A helical binder that lies across a stretch of β-sheet has a chemical problem to solve. The strands display oily, polar and charged side chains close together, and covering the oily ones can also strip water from their neighbours. That was the problem posed by this site, on a TonB C-terminal domain-containing protein from unclassified Bacteroidota.

The target had this sequence: MKYGLLFLFLMSFAVGQAQVNQQVRVDREASFPGGDEAMVAYIWQNLQPTEASKGNVIMGDIIVSVDILPDGRPENFVFLQKVGMGIDEQVQELLSKKTFVASIQNGIEVKMNIVLTIPIRARH

The starting design was a 64-residue minibinder: DFVREYARAYRRIRGRSPEEAVRLFREAARRSPLLAIVLERALRIYGSPEQIYLELRRIARKLQ

Computed backbone of the complex, before any changes:
């Protein structure tokens, strides 16, 4: 029986050490397929002028927070910065049609919130 | 201007312990609806101050 008490002590120490070493490893961040450059190109190629934006140079960044599900579907868009003139709504629609690259953490695809920055320079 | 507002808030939390960083960011979020959205979304997804702090840092890098 004397070694039973030593074993319990060692198990308690090992459990404590495992808890101290627990950490999340982000193996892959969620992103638009092809990265930010592909995202910007996709948006610029598909963005249409609106009545509100006619005759104006739109200069500014859209900043949007979005959840990327484990299967790559984007949801829960929240604009942190808008450019207005009906452009923000188009950007959300265009992004909602894409399947993103999901985050991988500790070897598993998981939901991740990301912030996207889309520069807008519409000259039509 | 979200970018300047976020940078100001992140500057105050940079280099702090995760627990203090989250506390300070929560204080800033009380005065800013946009920072509150960022914090609320992080709290909904992540369960520890360490994970939340990493998220706030990731956002700062994206905005830079």
């Amino acid at each position: 029986m004397k070694y039973g008490l030593l074993f319990l002590f060692l198990m308690s120490f090992a459990v404590g050490q495992a808890q101290v070493n627990q950490q999340v490893r982000v193996d892959r961040e969620a992103s638009f397929p092809g990265g930010d450059e592909a995202m910007v190109a996709y948006i610029w190629q598909n963005l249409q002028p609106t009545e509100a934006s006619k005759g104006n140079v739109i200069m500014g960044d859209i900043i949007v927070s979005v959840d990327i599900l484990p299967d790559g579907r984007p949801e829960n868009f929240v604009f942190l910065q808008k450019v207005g003139m009906g452009i923000d709504e188009q950007v959300q629609e265009l992004l909602s049609k894409k399947t993103f690259v999901a985050s991988i953490q500790n070897g598993i695809e998981v939901k991740m919130n990301i912030v996207l920055t889309i520069p807008i320079r519409a000259r039509h | 201007d979200f970018v300047r507002e976020y940078a100001r808030a992140y500057r105050r939390i940079r280099g702090r312990s995760p627990e203090e960083a989250v506390r300070l960011f929560r204080e800033a979020a009380r005065r800013s609806p946009l920072l509150a959205i960022v914090l609320e979304r992080a709290l909904r997804i992540y369960g520890s101050p360490e994970q939340i702090y990493l998220e706030l840092r990731r956002i700062a890098r994206k905005l830079q």

Every structure and outcome here was computed rather than measured, by predicting each complex and scoring its interface.

At the outset, the binder's third helix lay against the target's V78 and L80 and reached its S65, D67 and N113. The fourth helix met the target's E29, D36, I63 and V115, among others. Each candidate was made from the best design so far, the parent, and its mutations were kept only if it became the new parent.

The first candidate, E50A in the fourth helix, scored about level with the parent. Neither glutamate nor alanine made lasting contact with the target, which suggested that this side chain added little to the interface. The parent stayed as it was.

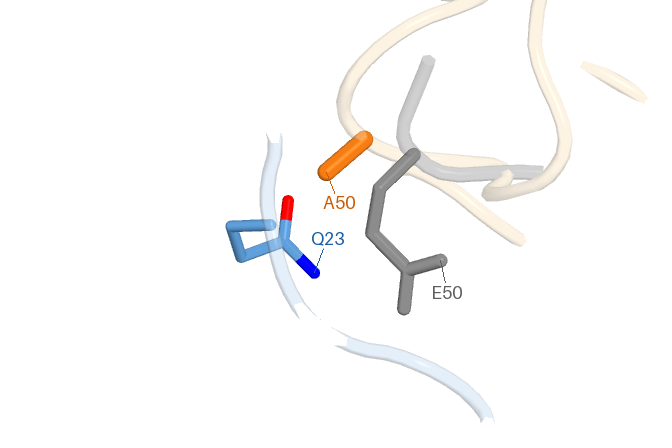
E50A near the target's Q23, with the old side chain in gray, the new one in orange and the target in blue. Dashes in these pictures mark polar contacts in a single prediction; only those that persist from model to model count as bonds in the text.

R44E reversed a charge on the third helix and scored far above the parent. The arginine had formed a salt bridge with the target's D67, whereas the glutamate found no regular partner, and the binder's R41 stopped packing against the target's S65. These losses did not explain the gain. Relief of repulsion among the binder's own arginines was one possibility. R44E was carried forward.

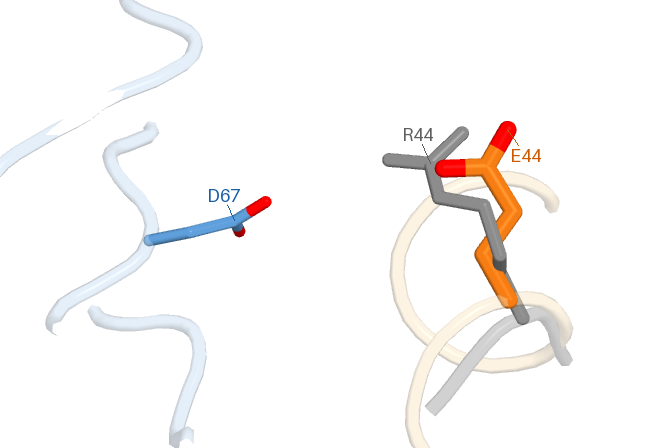
R44E shown with the target's D67.

The next candidate paired E55L with R58G in the fourth helix, and fell far below the parent. The binder's E55 had rested against the target's N113, which leucine only grazed. R58 had lain along the target's E29 and M112, and glycine kept none of that. Glycine may also have loosened the helix, although the cost could not be assigned to either mutation alone.

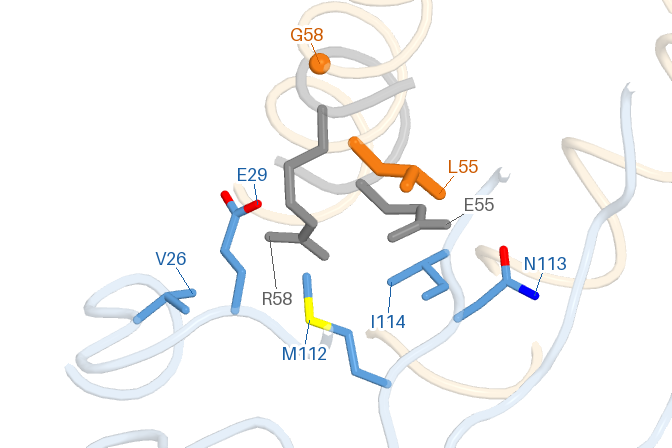
E55L and R58G with the target's E29, M112 and N113.

I45V, on the third helix, scored far below the parent. Isoleucine had reached the target's K111 and N113, while valine, one carbon smaller, kept only K111. The binder's R41 regained its packing against the target's S65, but that apparently could not make up for the shorter reach.

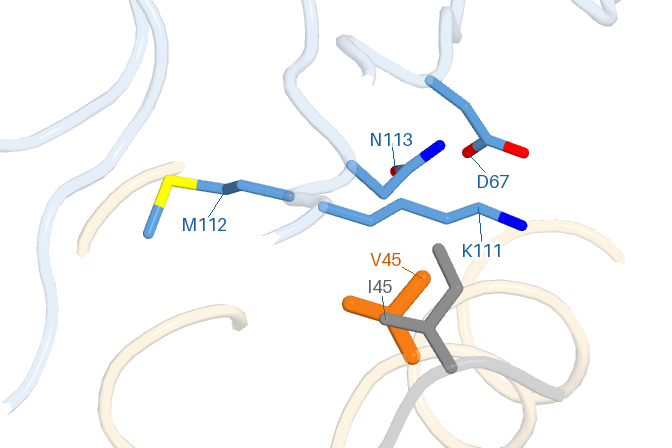
I45V beside the target's K111, M112 and N113.

The same trimming on the fourth helix, I59V, landed far below the parent. Isoleucine had sat against the target's V115, and with valine the binder could no longer be placed reliably. A snug hydrophobic fit seemed important here, though there were no dependable new contacts to inspect.

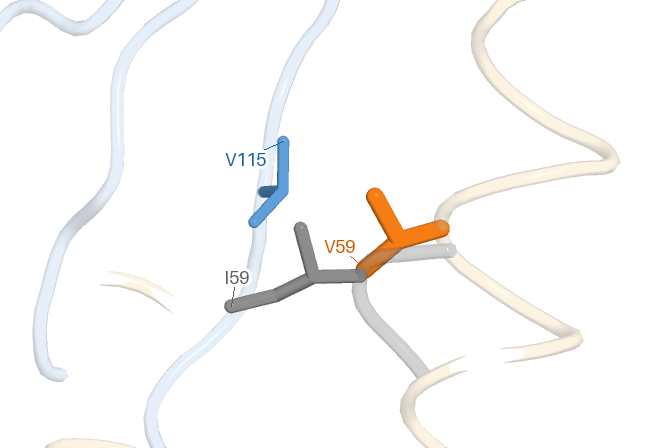
I59V with the target's V115.

Then came R41K on the third helix with K62R on the fourth, which together scored far above the parent. K41 preserved the salt bridge to the target's D67 and the hydrogen bonds to its S65 and the backbone of N76. It added a bond to the S65 backbone, and its packing moved from N76 to S65 and V78. R62 kept the salt bridge to the target's D36 and gained a hydrogen bond to the backbone of its V115.

Each swap retained a positive charge while repositioning hydrogen-bond donors, which plausibly suited the target's exposed backbone. Their separate contributions were unknown, and both passed into the new parent.

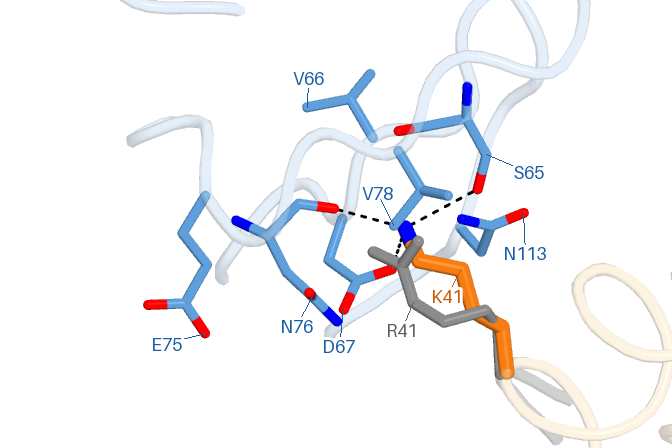
R41K among the target's S65, D67, N76 and V78.

Q51E, in the fourth helix, left the score essentially unchanged. Glutamate leaned on the target's V24 as the similarly shaped glutamine had, so this contact seemed indifferent to the added charge. The mutation was not kept.

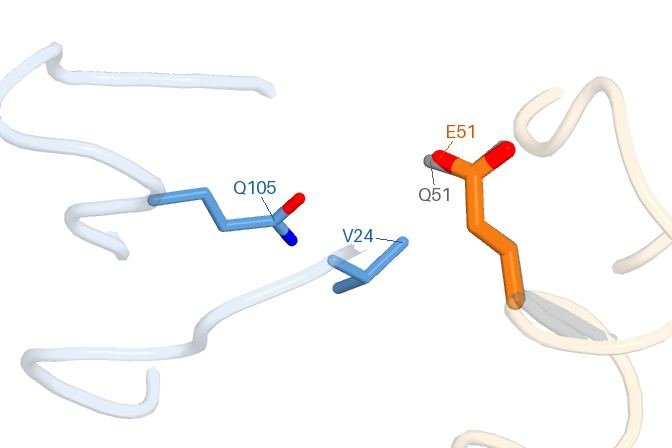
Q51E with the target's V24 and Q105.

I45V was tried again on the updated parent and scored far below it. Where isoleucine had packed against the target's K111 and N113, valine merely brushed them, along with Q105 and M112. The binder's I37 and V38 also lost touch with the target's L80. Gains elsewhere, including a salt bridge from the binder's R58 to the target's E29, did not compensate. The extra carbon had now mattered in two backgrounds.

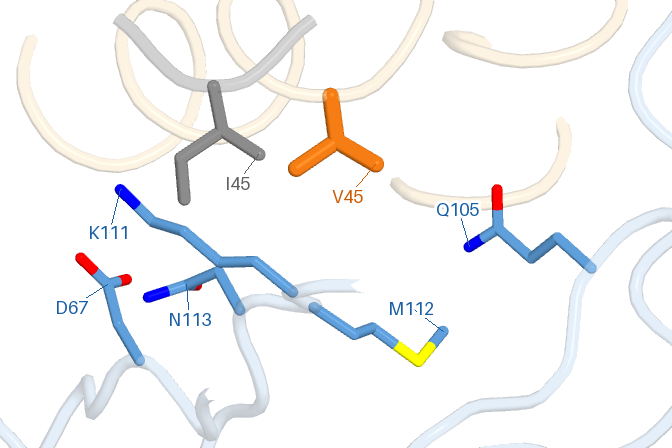
I45V with the target's Q105, K111, M112 and N113.

A candidate combining V3Y in the first helix with Y46L in a loop came in far below the parent. The binder's V3 had only skimmed the target's I63, while Y46 had hydrogen-bonded to the backbone of the target's N113. The new complex had no trustworthy arrangement. Added bulk at position 3 or the missing tyrosine at position 46 could have been responsible.

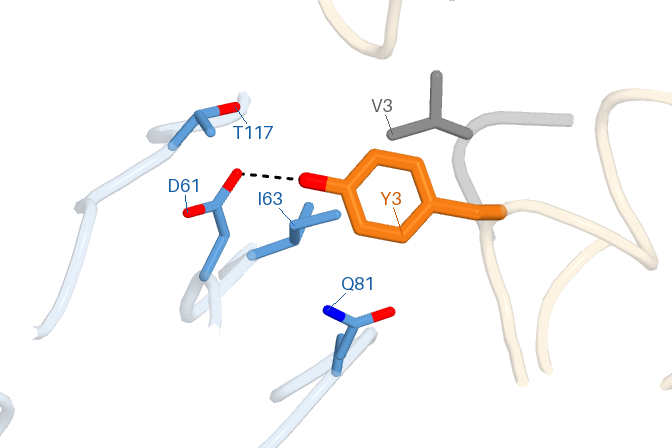
V3Y near the target's D61, I63, Q81 and T117.

K41L put the score far below the parent's. Leucine still touched the target's V78, but gave up the salt bridge to its D67 and the hydrogen bonds to its S65 and N76. A hydrocarbon could offer those polar groups no partner, so this position appeared to need a charged hydrogen-bond donor.

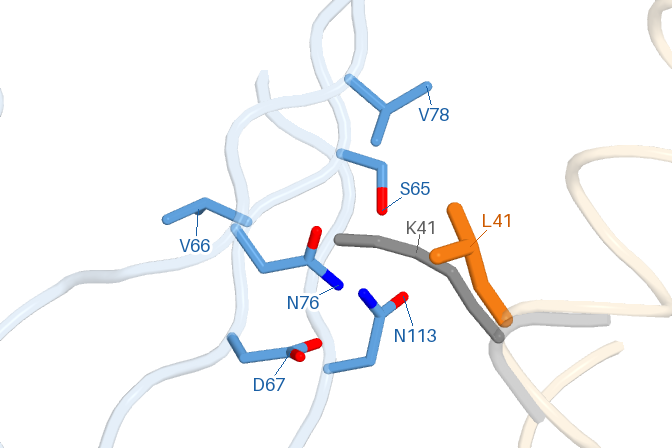
K41L with the target's S65, D67, N76 and V78.

I59F and R62N, made together, scored far below the parent. The binder's I59 had packed against the target's V115, and R62 had linked that residue's backbone with the target's D36. Afterwards the prediction settled on no convincing placement. The phenyl ring may have crowded its site, or the short, neutral asparagine may have been unable to replace arginine.

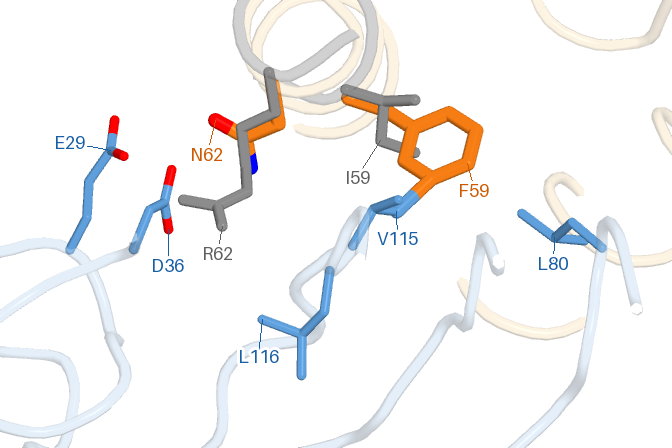
I59F and R62N with the target's D36, V115 and L116.

With D1L at the binder's N-terminus and L34F on its third helix, the score dropped far below the parent's. Position 1 still grazed the target's Q81, and phenylalanine lay against the target's L80 as leucine had. The contacts gave no explanation for the drop.

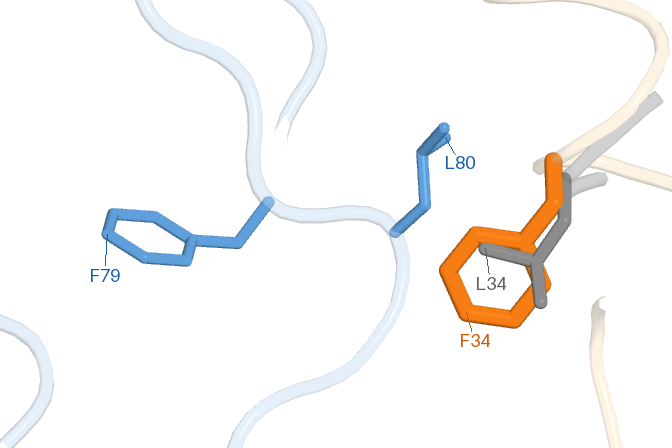
L34F beside the target's F79 and L80.

R62Y, on its own, scored below the parent. Tyrosine spread across the target's D36, V115, L116 and T117, hydrogen-bonding to D36 and the T117 backbone. However, the salt bridge and the bond to the V115 backbone disappeared, and the binder's L63 left the target's I63. Broader contact seemed an incomplete substitute for a well-placed charge.

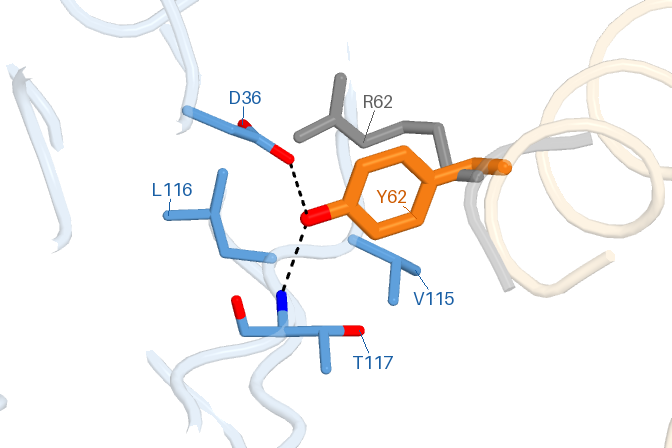
R62Y with the target's D36, V115, L116 and T117.

The pair R58F and R62L scored far below the parent. The arginines had engaged the target's E29, M112, D36 and V115. Without them the binder shifted, setting F58 against the target's V15, G16 and Q19 and leaving L62 just within reach of its S12. Removing positive charge probably left the fourth helix poorly matched to the acidic patch.

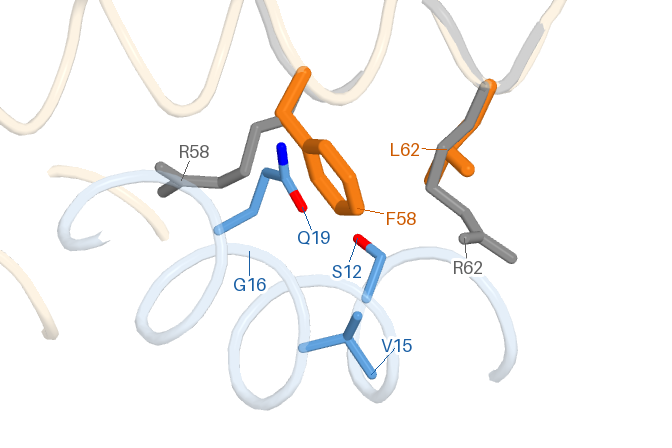
R58F and R62L with the target's S12, V15, G16 and Q19, the old binder overlaid on the new pose.

L63P, near the end of the fourth helix, fell far below the parent. Leucine had covered the target's I63, and with proline the binder's position became uncertain. Proline lacks the backbone hydrogen that a helix uses, so it may have disturbed the helix as well as removing hydrophobic contact.

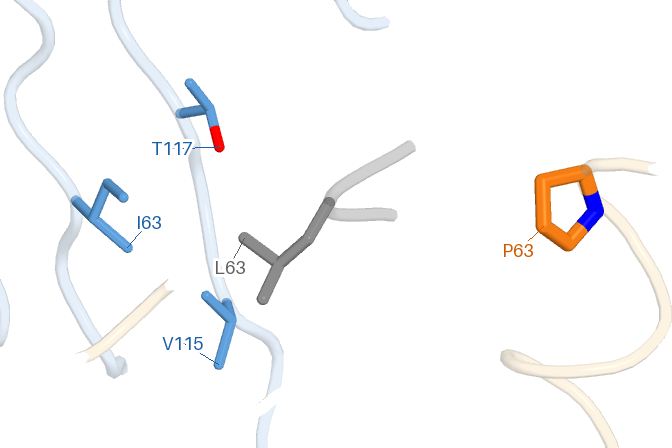
L63P overlaid on the earlier design's pose, with the target's I63, V115 and T117.

On the third helix, V38G scored far below the parent. Valine had pressed against the target's L80, and the glycine candidate yielded no reliable binding geometry. Lost hydrophobic cover and a more flexible helix were both reasonable explanations.

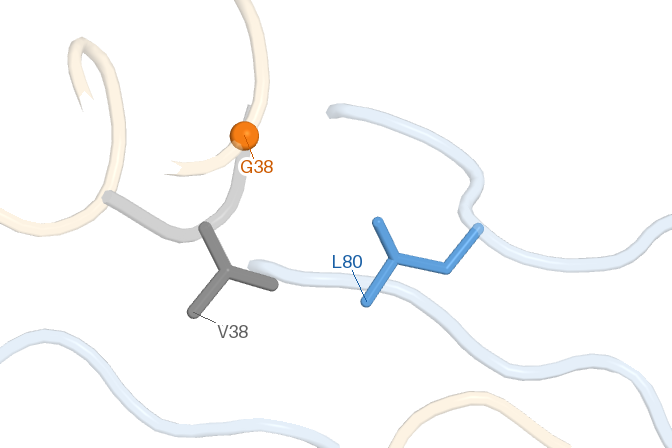
V38G overlaid on the earlier design's pose, with the target's L80.

D1N together with Y46E came out far below the parent. Position 1 kept its glancing contact with the target's Q81, but E46 lost tyrosine's hydrogen bond to the backbone of the target's N113. The binder moved, and its K41 lost hydrogen bonds to the target's S65 and N76. This pointed toward position 46, although it was never changed alone.

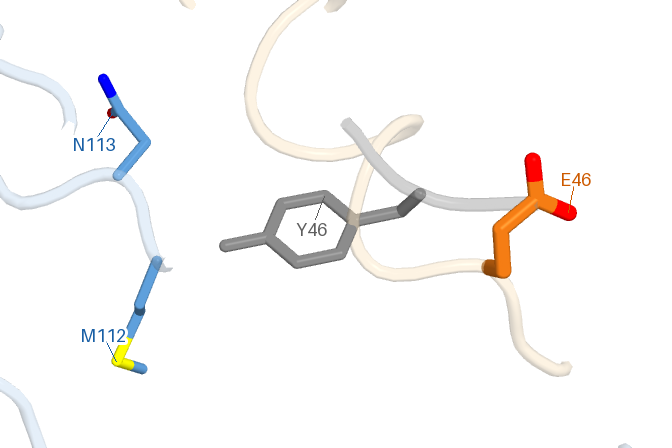
Y46E near the target's M112 and N113.

V38L scored above the parent and was kept. Like valine, leucine packed against the target's L80. Elsewhere the binder's K41 and E55 gained hydrogen bonds to the target's N113, while its F2, I37 and K41 gave up packing against the target's I63, L80 and S65, respectively. Leucine's longer reach and greater liking for helices may have seated the binder more favorably, a reading that also fitted the result with glycine.

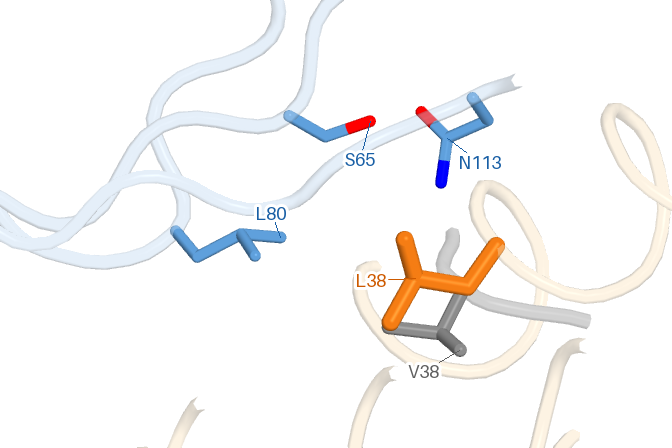
V38L with the target's S65, L80 and N113.

That candidate was the best overall. It carried V38L, R41K, R44E and K62R, scored far above the starting design, and had a confidently predicted interface.

Its sequence was: DFVREYARAYRRIRGRSPEEAVRLFREAARRSPLLAILLEKALEIYGSPEQIYLELRRIARRLQ

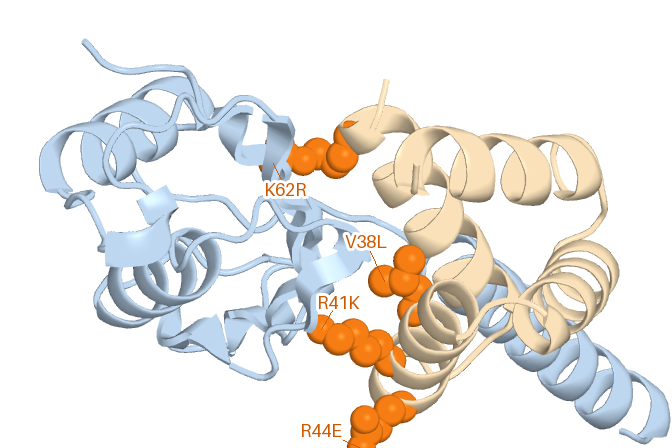
The whole final complex, with the target in pale blue, the binder in pale orange and the side chains that differ from the start as orange spheres.

So what did this target want from a binder? The predictions favored aliphatic side chains of sufficient reach: leucine at binder position 38 against the target's L80, isoleucine at 45 against its K111 and N113, isoleucine at 59 against its V115, and leucine at 63 against its I63. They also favored positive charges that could pair with an acid and bond to backbone, namely lysine at binder position 41 for the target's D67 and arginine at 62 for its D36. At binder position 44, glutamate was preferred to arginine despite the lost salt bridge.

The binder's Y46 and R58 looked worth keeping, on the weaker evidence of paired mutations, while positions 50 and 51 tolerated the changes tried. The things to avoid, by these predictions, were shortening the isoleucines, removing the charge at 41 or 62, and putting glycine or proline into the contacting helices.